A tryptophan on a helix is the most distinctive feature of this site: a broad, flat, greasy side chain with a lysine close by and a phenylalanine-bearing loop to one side. The target is the integrase from the Stutzerimonas stutzeri group, and the binder is a nanobody, a single antibody domain that reaches its target mainly through three loops, CDR1 to CDR3. The verdicts here rest on computed interface scores, not measured affinities, and the structures are modelled too.

Target sequence: MISHILARIRWNGLSPLHQRRHSTRIKVMLNAMAERFPHLKHPEQVKLKHLCWLHDMWLIKQGFADATRSDYKRSMALLVAALGGSLHWQSALNMTKDSRKGGRPETCKAIKTKRRS
Starting nanobody: QVQLQESGGGLVQPGGSLRLSCAASGRTLSGDTASWFRQAPGKEREFVAVAFWRIGITFYADSVQGRFTVSRDDAKNTVYLQMNSLKPEDTAVYYCAIFVYEDDGYDDRYWGQGTQVTVSS

Predicted complex (target, then binder):
């Protein structure tokens, strides 16, 4: 699963150093997801709820400094795109340009209340 | 139910080395993510290092990169922090922590009691 997802990432002109840094963080997140949800064997089995768990539970619980946590969120955006993620997934994970300006997101737990779009 | 106990702290001169130990009981650490934090007097607890054992990846805070190394001994159920080239700014109480994935969905982090490291000129 992890290698298939990594092969789908679009690097959009990022330097080799930045590509390696993103790949390392994405491997960490995918490993965490696979340990938490051991039934996930194929990329198409990954659903928004698994990404919500990464964003709202796992990442917060790691205790990283703010800069490192932001780096992981940037890497998570590449992961979401590699999984074929829609604007719905990006909005739910607060990855759109305007999301950070609007204050703290109610993240994935608020998805059901915000499914009007 | 999981308990973590740090040890190996002490007084050391600048440029010296220490190895901190974090012994776990009540749980085998085989797949758990292990991390180290520190807290200097009057400051907030800050991240030092994390090890993702299953995939062989470690991360270090910029301030300790190249000087500190995380390792473990599975037979002793113990995680280590090797601290080399110590500086006065490394003076702090050091805490180990593990992140546990629970089947009930209440994943959580467990903390040790801390061990004092003092680096004095």
């Amino acid at each position: 699963m992890i290698s298939h997802i990594l092969a789908r990432i679009r690097w959009n002109g990022l330097s080799p150093l930045h590509q390696r840094r993103h790949s390392t963080r994405i491997k960490v997140m995918l490993n965490a997801m696979a340990e938490r949800f051991p039934h996930l064997k194929h990329p198409e089995q990954v659903k928004l709820k698994h990404l919500c768990w990464l964003h709202d539970m796992w990442l917060i619980k790691q205790g990283f400094a703010d800069a490192t946590r932001s780096d992981y969120k940037r890497s998570m955006a590449l992961l979401v795109a590699a999984l074929g993620g829609s604007l719905h997934w990006q909005s739910a994970l607060n990855m759109t340009k305007d999301s950070r300006k609007g204050g703290r997101p109610e993240t994935c737990k608020a998805i059901k209340t915000k499914r009007r779009s | 139910q999981v308990q973590l106990q740090e040890s190996g702290g002490g007084l050391v001169q600048p440029g010296g080395s220490l190895r901190l130990s974090c012994a776990a009981s009540g749980r085998t650490l085989s797949g758990d993510t292990a991390s180290w934090f520190r807290q200097a007097p009057g400051k907030e607890r800050e991240f030092v290092a994390v090890a993702f054992w299953r995939i062989g990846i470690t991360f270090y805070a910029d301030s300790v990169q190249g000087r500190f190394t995380v390792s473990r001994d599975d037979a002793k159920n113990t995680v280590y922090l090797q601290m080399n080239s110590l500086k006065p700014e490394d003076t702090a109480v050091y805490y180990c922590a593990i992140f546990v994935y629970e089947d009930d969905g209440y994943d959580d982090r467990y903390w040790g009691q801390g061990t004092q490291v003092t680096v004095s000129s």

Residues are numbered sequentially along each chain as shown. The tryptophan is W58 of the target. In the starting design, the binder's F99 and Y101 (CDR3) and F52 (CDR2) pack against it. Around that core, the binder's R54 pairs with the target's E35, D107 with R36 and D108 with K61, while F47 and V50 lie against F64. The starting design is the first incumbent; each trial changes the incumbent of the moment.

What happens if F99, in CDR3, is cut back to alanine, F99A? The substitution is predicted to be strongly damaging, and the incumbent stays. F99 packs on the target's W58 and K61, and with alanine the model no longer settles on a trustworthy placement. The likely reason is the loss of a large aromatic surface.

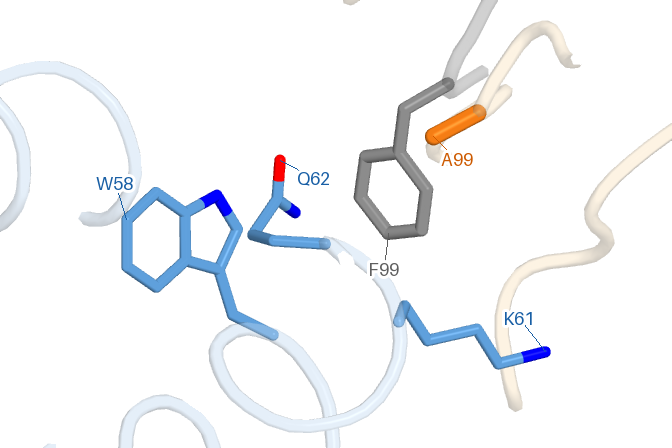
F99A, with the old side chain in gray, the new one in orange and the target's W58, K61 and Q62 in blue. These views use one predicted model apiece and draw its polar contacts as dashes; some don't hold up in repeat predictions, and the text doesn't count them.

What if F52L in CDR2 is paired with D107K in CDR3? Together they are predicted to impair binding severely, so neither is kept. F52 packs on the target's V28 and W58; D107 forms a salt bridge with R36 and a hydrogen bond to W53. No reliable pose emerges for the pair. Lysine would bring positive charge towards R36, which probably hurts, but the trial cannot divide the blame.

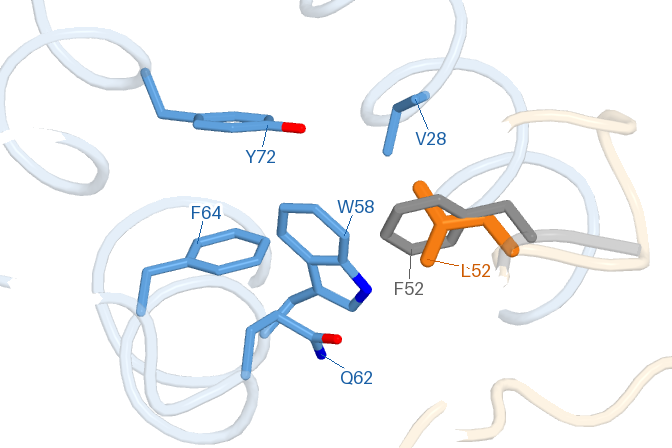
F52L laid onto the earlier design's pose, near the target's V28, W58, Q62, F64 and Y72.

Does F52L fare differently alongside G31A, R54T and D108T? This foursome is predicted to be highly deleterious, and the incumbent is unchanged. G31 only grazes the target's E35, but R54 and D108 hold salt bridges with E35 and K61. Threonine carries no charge, so both pairings would be lost, a plausible cause. The model again finds no dependable pose, and no single substitution can be singled out.

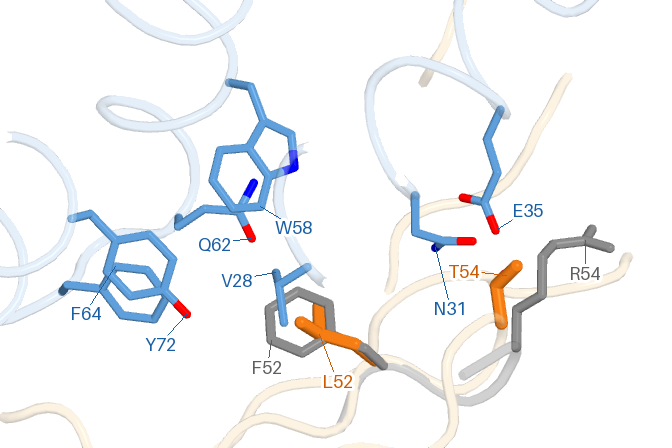
F52L and R54T laid onto the earlier design's pose, near the target's V28, N31, E35, W58, Q62, F64 and Y72.

And F52 on its own, changed to another greasy residue, F52M? It is predicted to be severely damaging and is dropped. Methionine is hydrophobic and fairly large, yet the modelled complex loses its definition. Since this substitution stands alone, the result points to position 52 itself: the contact with V28 and W58 seems to need more than greasiness, perhaps the aromatic ring.

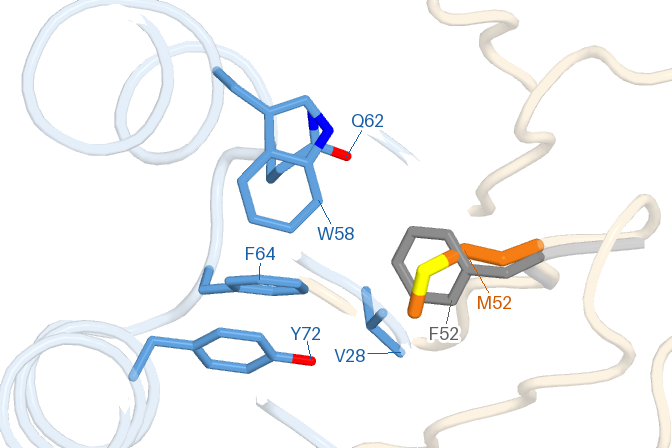
F52M laid onto the earlier design's pose, near the target's V28, W58, Q62, F64 and Y72.

Can I55H in CDR2 and R109Y in CDR3 be made together? The pair is predicted to impair binding badly, and the incumbent stands. I55 packs on the target's V28 and N31; R109 packs on Q62 and hydrogen-bonds to the backbone of K61. Neither replacement has a pose that can be trusted. Histidine is more polar than isoleucine and may suit V28 poorly, but the two effects remain tangled.

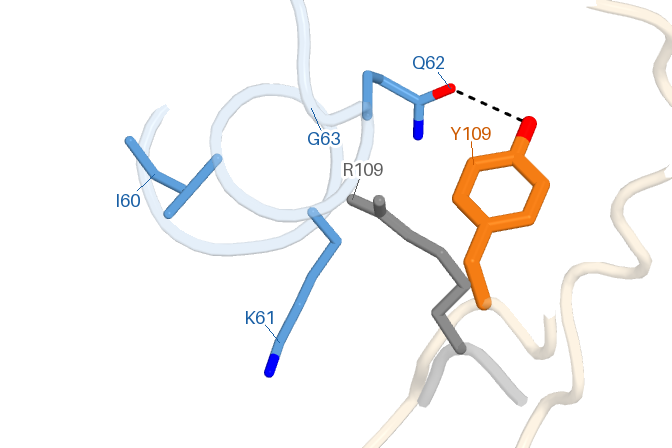
R109Y beside the target's I60, K61, Q62 and G63.

What does shaving I57 in CDR2 down to alanine, I57A, do? It is predicted to improve binding, and it is carried forward in a new incumbent. I57 packs on the target's T24 and V28, whereas A57 merely brushes N31. The binder shifts: T33 gains a hydrogen bond to E35, F37 moves from G63 to F64, and E44 packs on A65. F52 gives up W58 and I55 gives up V28. Perhaps the smaller side chain leaves room for this resettling.

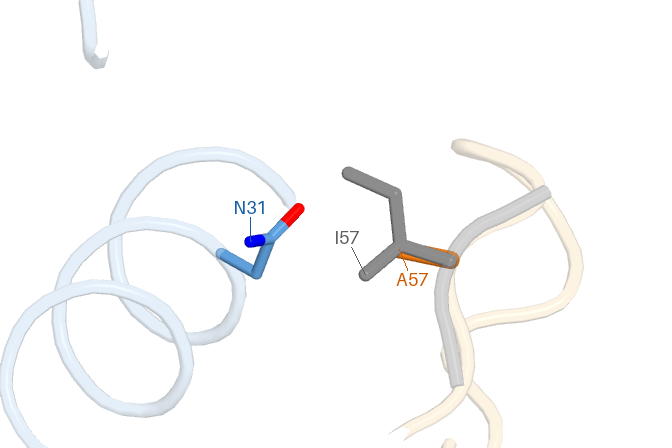
I57A, with the old binder laid onto the new pose, near the target's N31.

Does the charge on D104 in CDR3 matter, as tested by D104N? The substitution is predicted to be neutral, and the incumbent is retained. D104 just touches the target's R115, and N104 has no lasting contact at all. So slight a touch probably contributes little, even between opposite charges.

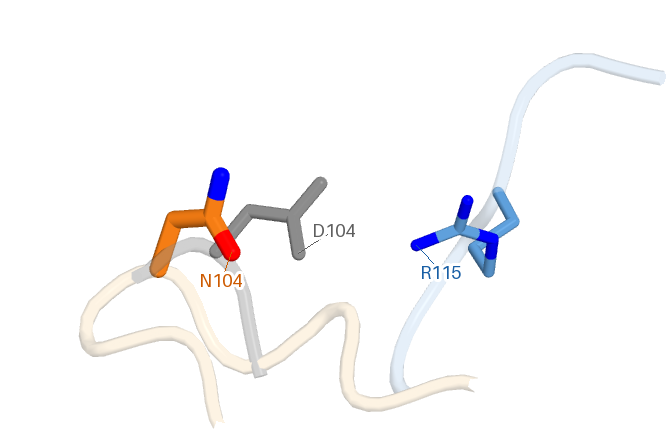
D104N near the target's R115.

What if CDR3 changes in four places at once, with F99I, Y101R, D104N and Y106F? The set is predicted to be profoundly damaging, and none of it is kept. In the incumbent, F99 packs on the target's W53, W58 and K61, Y101 on E35, R36 and W53, and Y106 on R115. The variant has no credible placement. D104N alone was harmless, so suspicion falls on the others; R101 would put positive charge near R36, one possible cause.

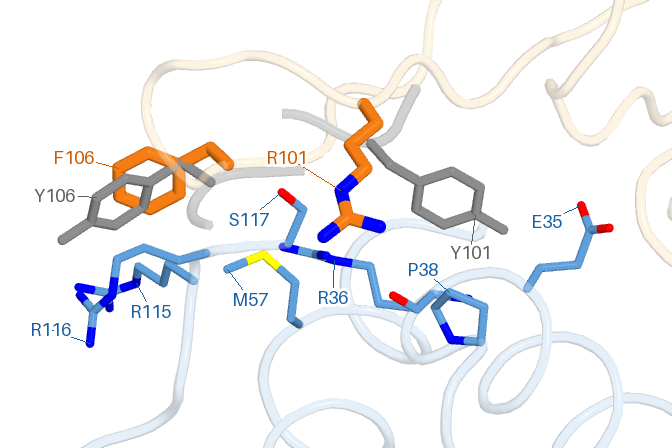
Y101R and Y106F laid onto the earlier design's pose, near the target's E35, R36, P38, M57, R115, R116 and S117.

Is there room for a bigger ring at Y106, in Y106W? By prediction the substitution is highly deleterious, and the incumbent holds. Y106 packs on the target's R115, but with tryptophan the computed pose becomes unreliable. Both residues are aromatic, so the added bulk is a reasonable suspect.

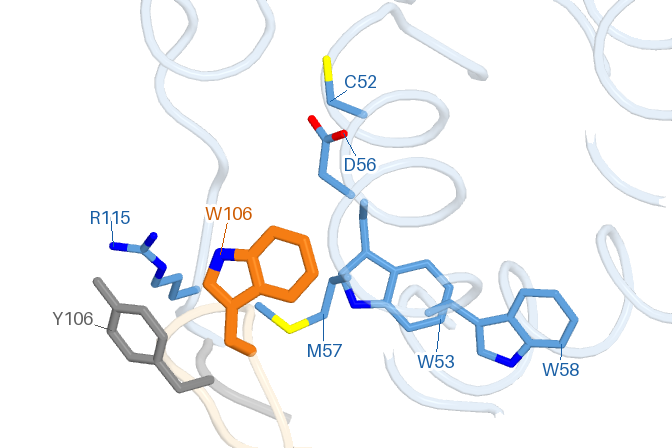
Y106W laid onto the earlier design's pose, near the target's C52, W53, D56, M57, W58 and R115.

F52 now packs on the target's V28, N31, A32 and E35, so what does the larger F52W do there? It is predicted to impair binding severely and is not adopted. The ring is still aromatic, yet the model cannot place the complex with confidence. Aromaticity alone is evidently not enough; tryptophan may simply be too large.

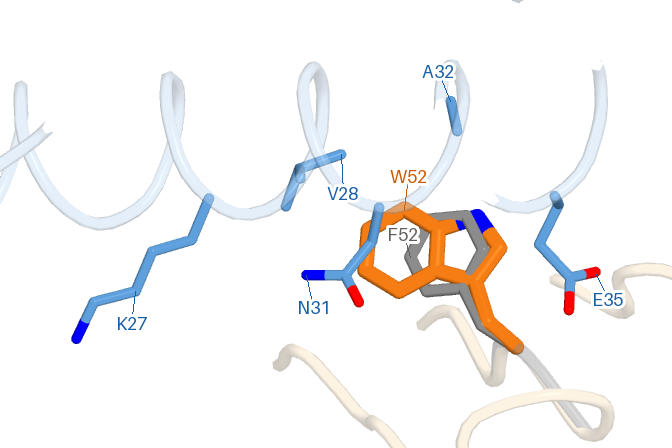
F52W laid onto the earlier design's pose, near the target's K27, V28, N31, A32 and E35.

Might a positive charge at T33 in CDR1, T33K, pair with the target's E35? The substitution is predicted to be strongly damaging, and T33 remains. T33 hydrogen-bonds to E35, and lysine has the opposite charge to glutamate, so on charge alone it looks suitable. Even so, no convincing pose results, and the contacts do not say why.

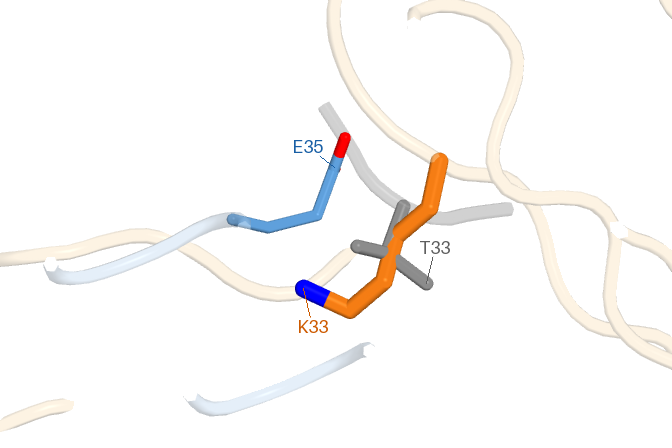
T33K laid onto the earlier design's pose, near the target's E35.

What do E102R and R109Q, both in CDR3, do together? They are predicted to be greatly advantageous, and both are carried forward. At position 102 the backbone hydrogen bond to the target's R36 persists with either side chain. Q109 hydrogen-bonds to the backbone of K61 and Q62 and packs on K61, while T33 loses its bond to E35. Removing a positive charge beside K61 may help, but the trial does not separate the two substitutions.

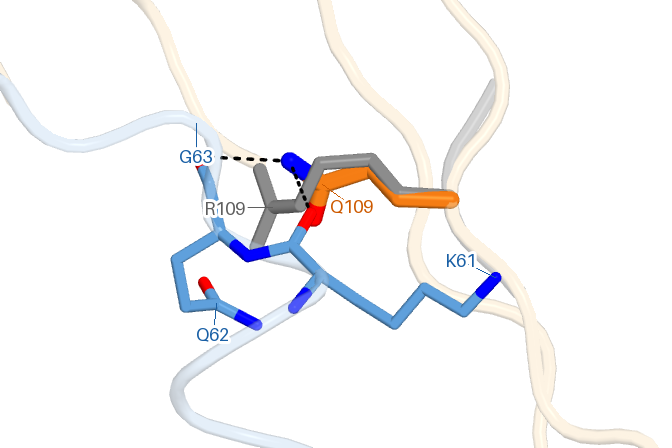
R109Q beside the target's K61, Q62 and G63.

How does F52 respond to a smaller, branched side chain, F52V? This is predicted to be severely deleterious, and the incumbent keeps its phenylalanine. F52 still packs on the target's V28, N31, A32 and E35; with valine the pose cannot be trusted. Valine is greasy but small, so it probably leaves part of that surface uncovered.

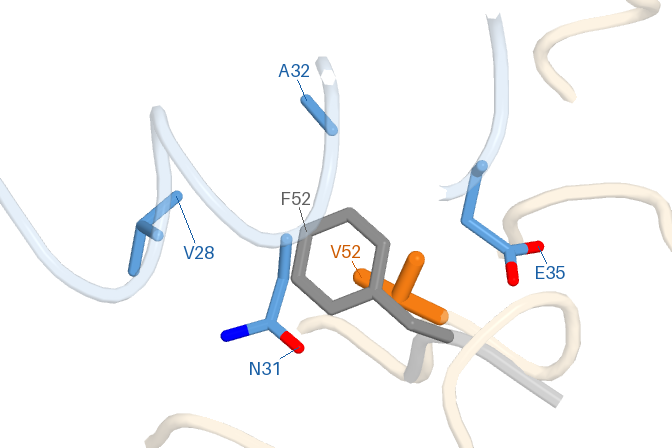
F52V laid onto the earlier design's pose, near the target's V28, N31, A32 and E35.

Is the charge on D108 in CDR3 needed, or will D108N do? The substitution is predicted to be tolerated, with no real change, and D108 stays. The salt bridge with the target's K61 goes, but N108 hydrogen-bonds to K61 and still packs on it. A polar partner for the lysine appears to be enough.

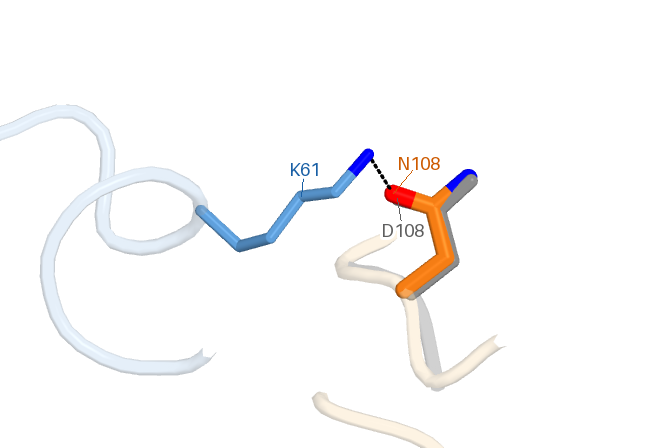
D108N beside the target's K61.

What if R54N and D107I remove a charge from each of two loops? Together they are predicted to be heavily damaging, and neither is retained. R54 forms a salt bridge with the target's E35 and hydrogen-bonds to the backbone of A34; D107 forms a salt bridge with R36 and a hydrogen bond to W53. The variant adopts a different pose, where N54 skims L14 and I107 skims T96. Losing both charge pairings may have loosened the original arrangement, though the shares are unknown.

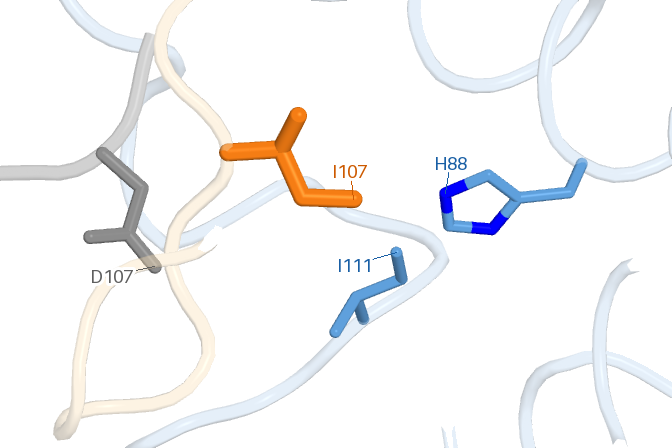
D107I, with the old binder laid onto the new pose, near the target's H88 and I111.

Can Y101 in CDR3 give up its ring, in Y101N? The substitution is predicted to be neutral, so the incumbent stays. Y101 packs on the target's E35, R36 and W53, and N101 keeps only R36. Less contact brings no predicted penalty, which suggests the ring adds little here.

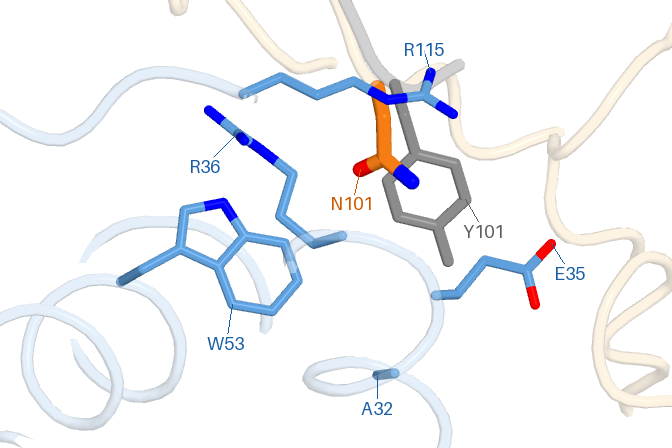
Y101N near the target's A32, E35, R36, W53 and R115.

What follows from L29I, D32N and T33S in CDR1 combined with I55G in CDR2? The group is predicted to be beneficial, and all four are carried forward. I55 packs on the target's N31, A34 and E35 and makes a backbone hydrogen bond to E35; G55 has no steady contact. In exchange, the binder's W53 forms a backbone hydrogen bond to E35, and Y101 hydrogen-bonds to it as well. V50 loses V28, and Q109 loses the backbone of K61. The CDR1 residues have little or no contact before or after, and which substitution helps is unresolved.

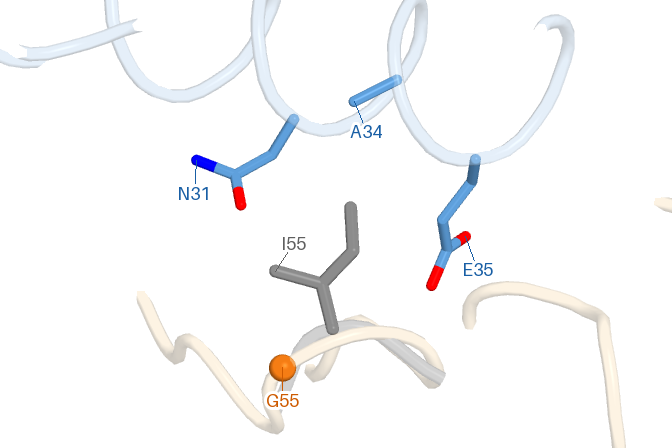
I55G near the target's N31, A34 and E35.

Do Y101Q and G105R, both in CDR3, sit well together? They are predicted to be tolerated without gain, and the incumbent is kept. Y101 hydrogen-bonds to the target's E35 and packs on E35, R36 and W53, while Q101 packs only on R36. R105 comes close to R115, a like charge that would be expected to repel, yet no net cost appears.

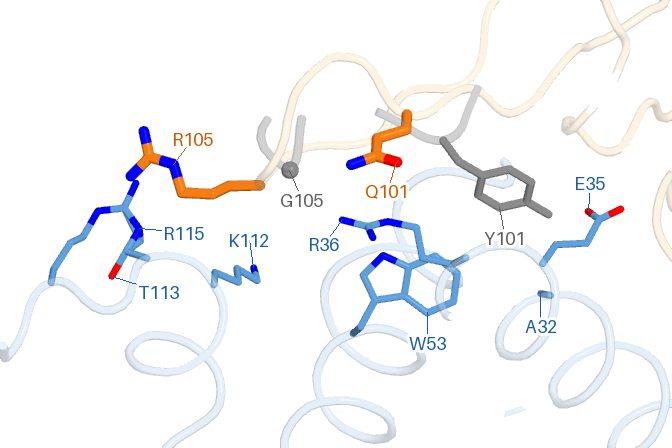
Y101Q and G105R near the target's A32, E35, R36, W53, K112, T113 and R115.

The best design overall is therefore the incumbent carrying L29I, D32N, T33S, I55G, I57A, E102R and R109Q, predicted to be far better than the start.

Final nanobody: QVQLQESGGGLVQPGGSLRLSCAASGRTISGNSASWFRQAPGKEREFVAVAFWRGGATFYADSVQGRFTVSRDDAKNTVYLQMNSLKPEDTAVYYCAIFVYRDDGYDDQYWGQGTQVTVSS

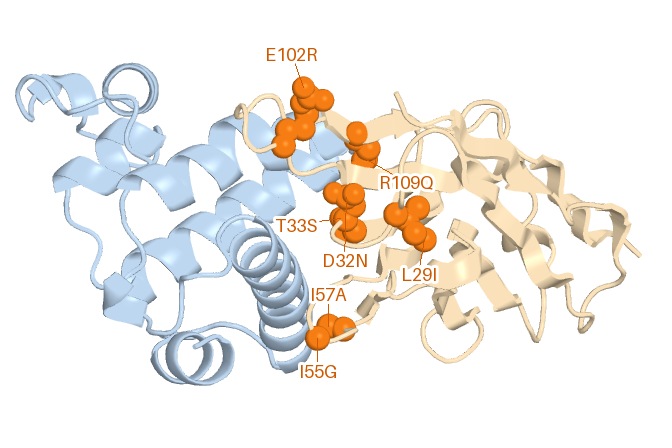
The whole final complex, with the target in pale blue, the binder in pale orange and the side chains that differ from the start as orange spheres.

What does this target want from a binder? The predictions favor an aromatic anchor at position 99, against the target's W53, W58 and K61; alanine alone fails there. They favor phenylalanine, specifically, at 52: methionine, valine and tryptophan each fail alone, and leucine fails in company. Y106 is best left alone, since tryptophan fails there.

Around these anchors, charge should complement the target. Acids suit R36 and K61, so aspartate at 107 is the safer choice, although its replacements were tried only alongside others. At 108, asparagine serves as well as aspartate. R54 beside E35 also looks worth keeping, with the same doubt. D62, never altered, forms salt bridges with R20 and R21 in the final model. Opposite charge is no guarantee, however: lysine at 33 fails despite facing E35.

Elsewhere, less can be enough. Alanine at 57 is predicted to help on its own, and glycine at 55 and glutamine at 109 belong to combinations that do. Position 101 tolerates asparagine. What to avoid, on these predictions, is trimming or enlarging the F52 anchor, shrinking F99, or assuming that every extra contact earns its place.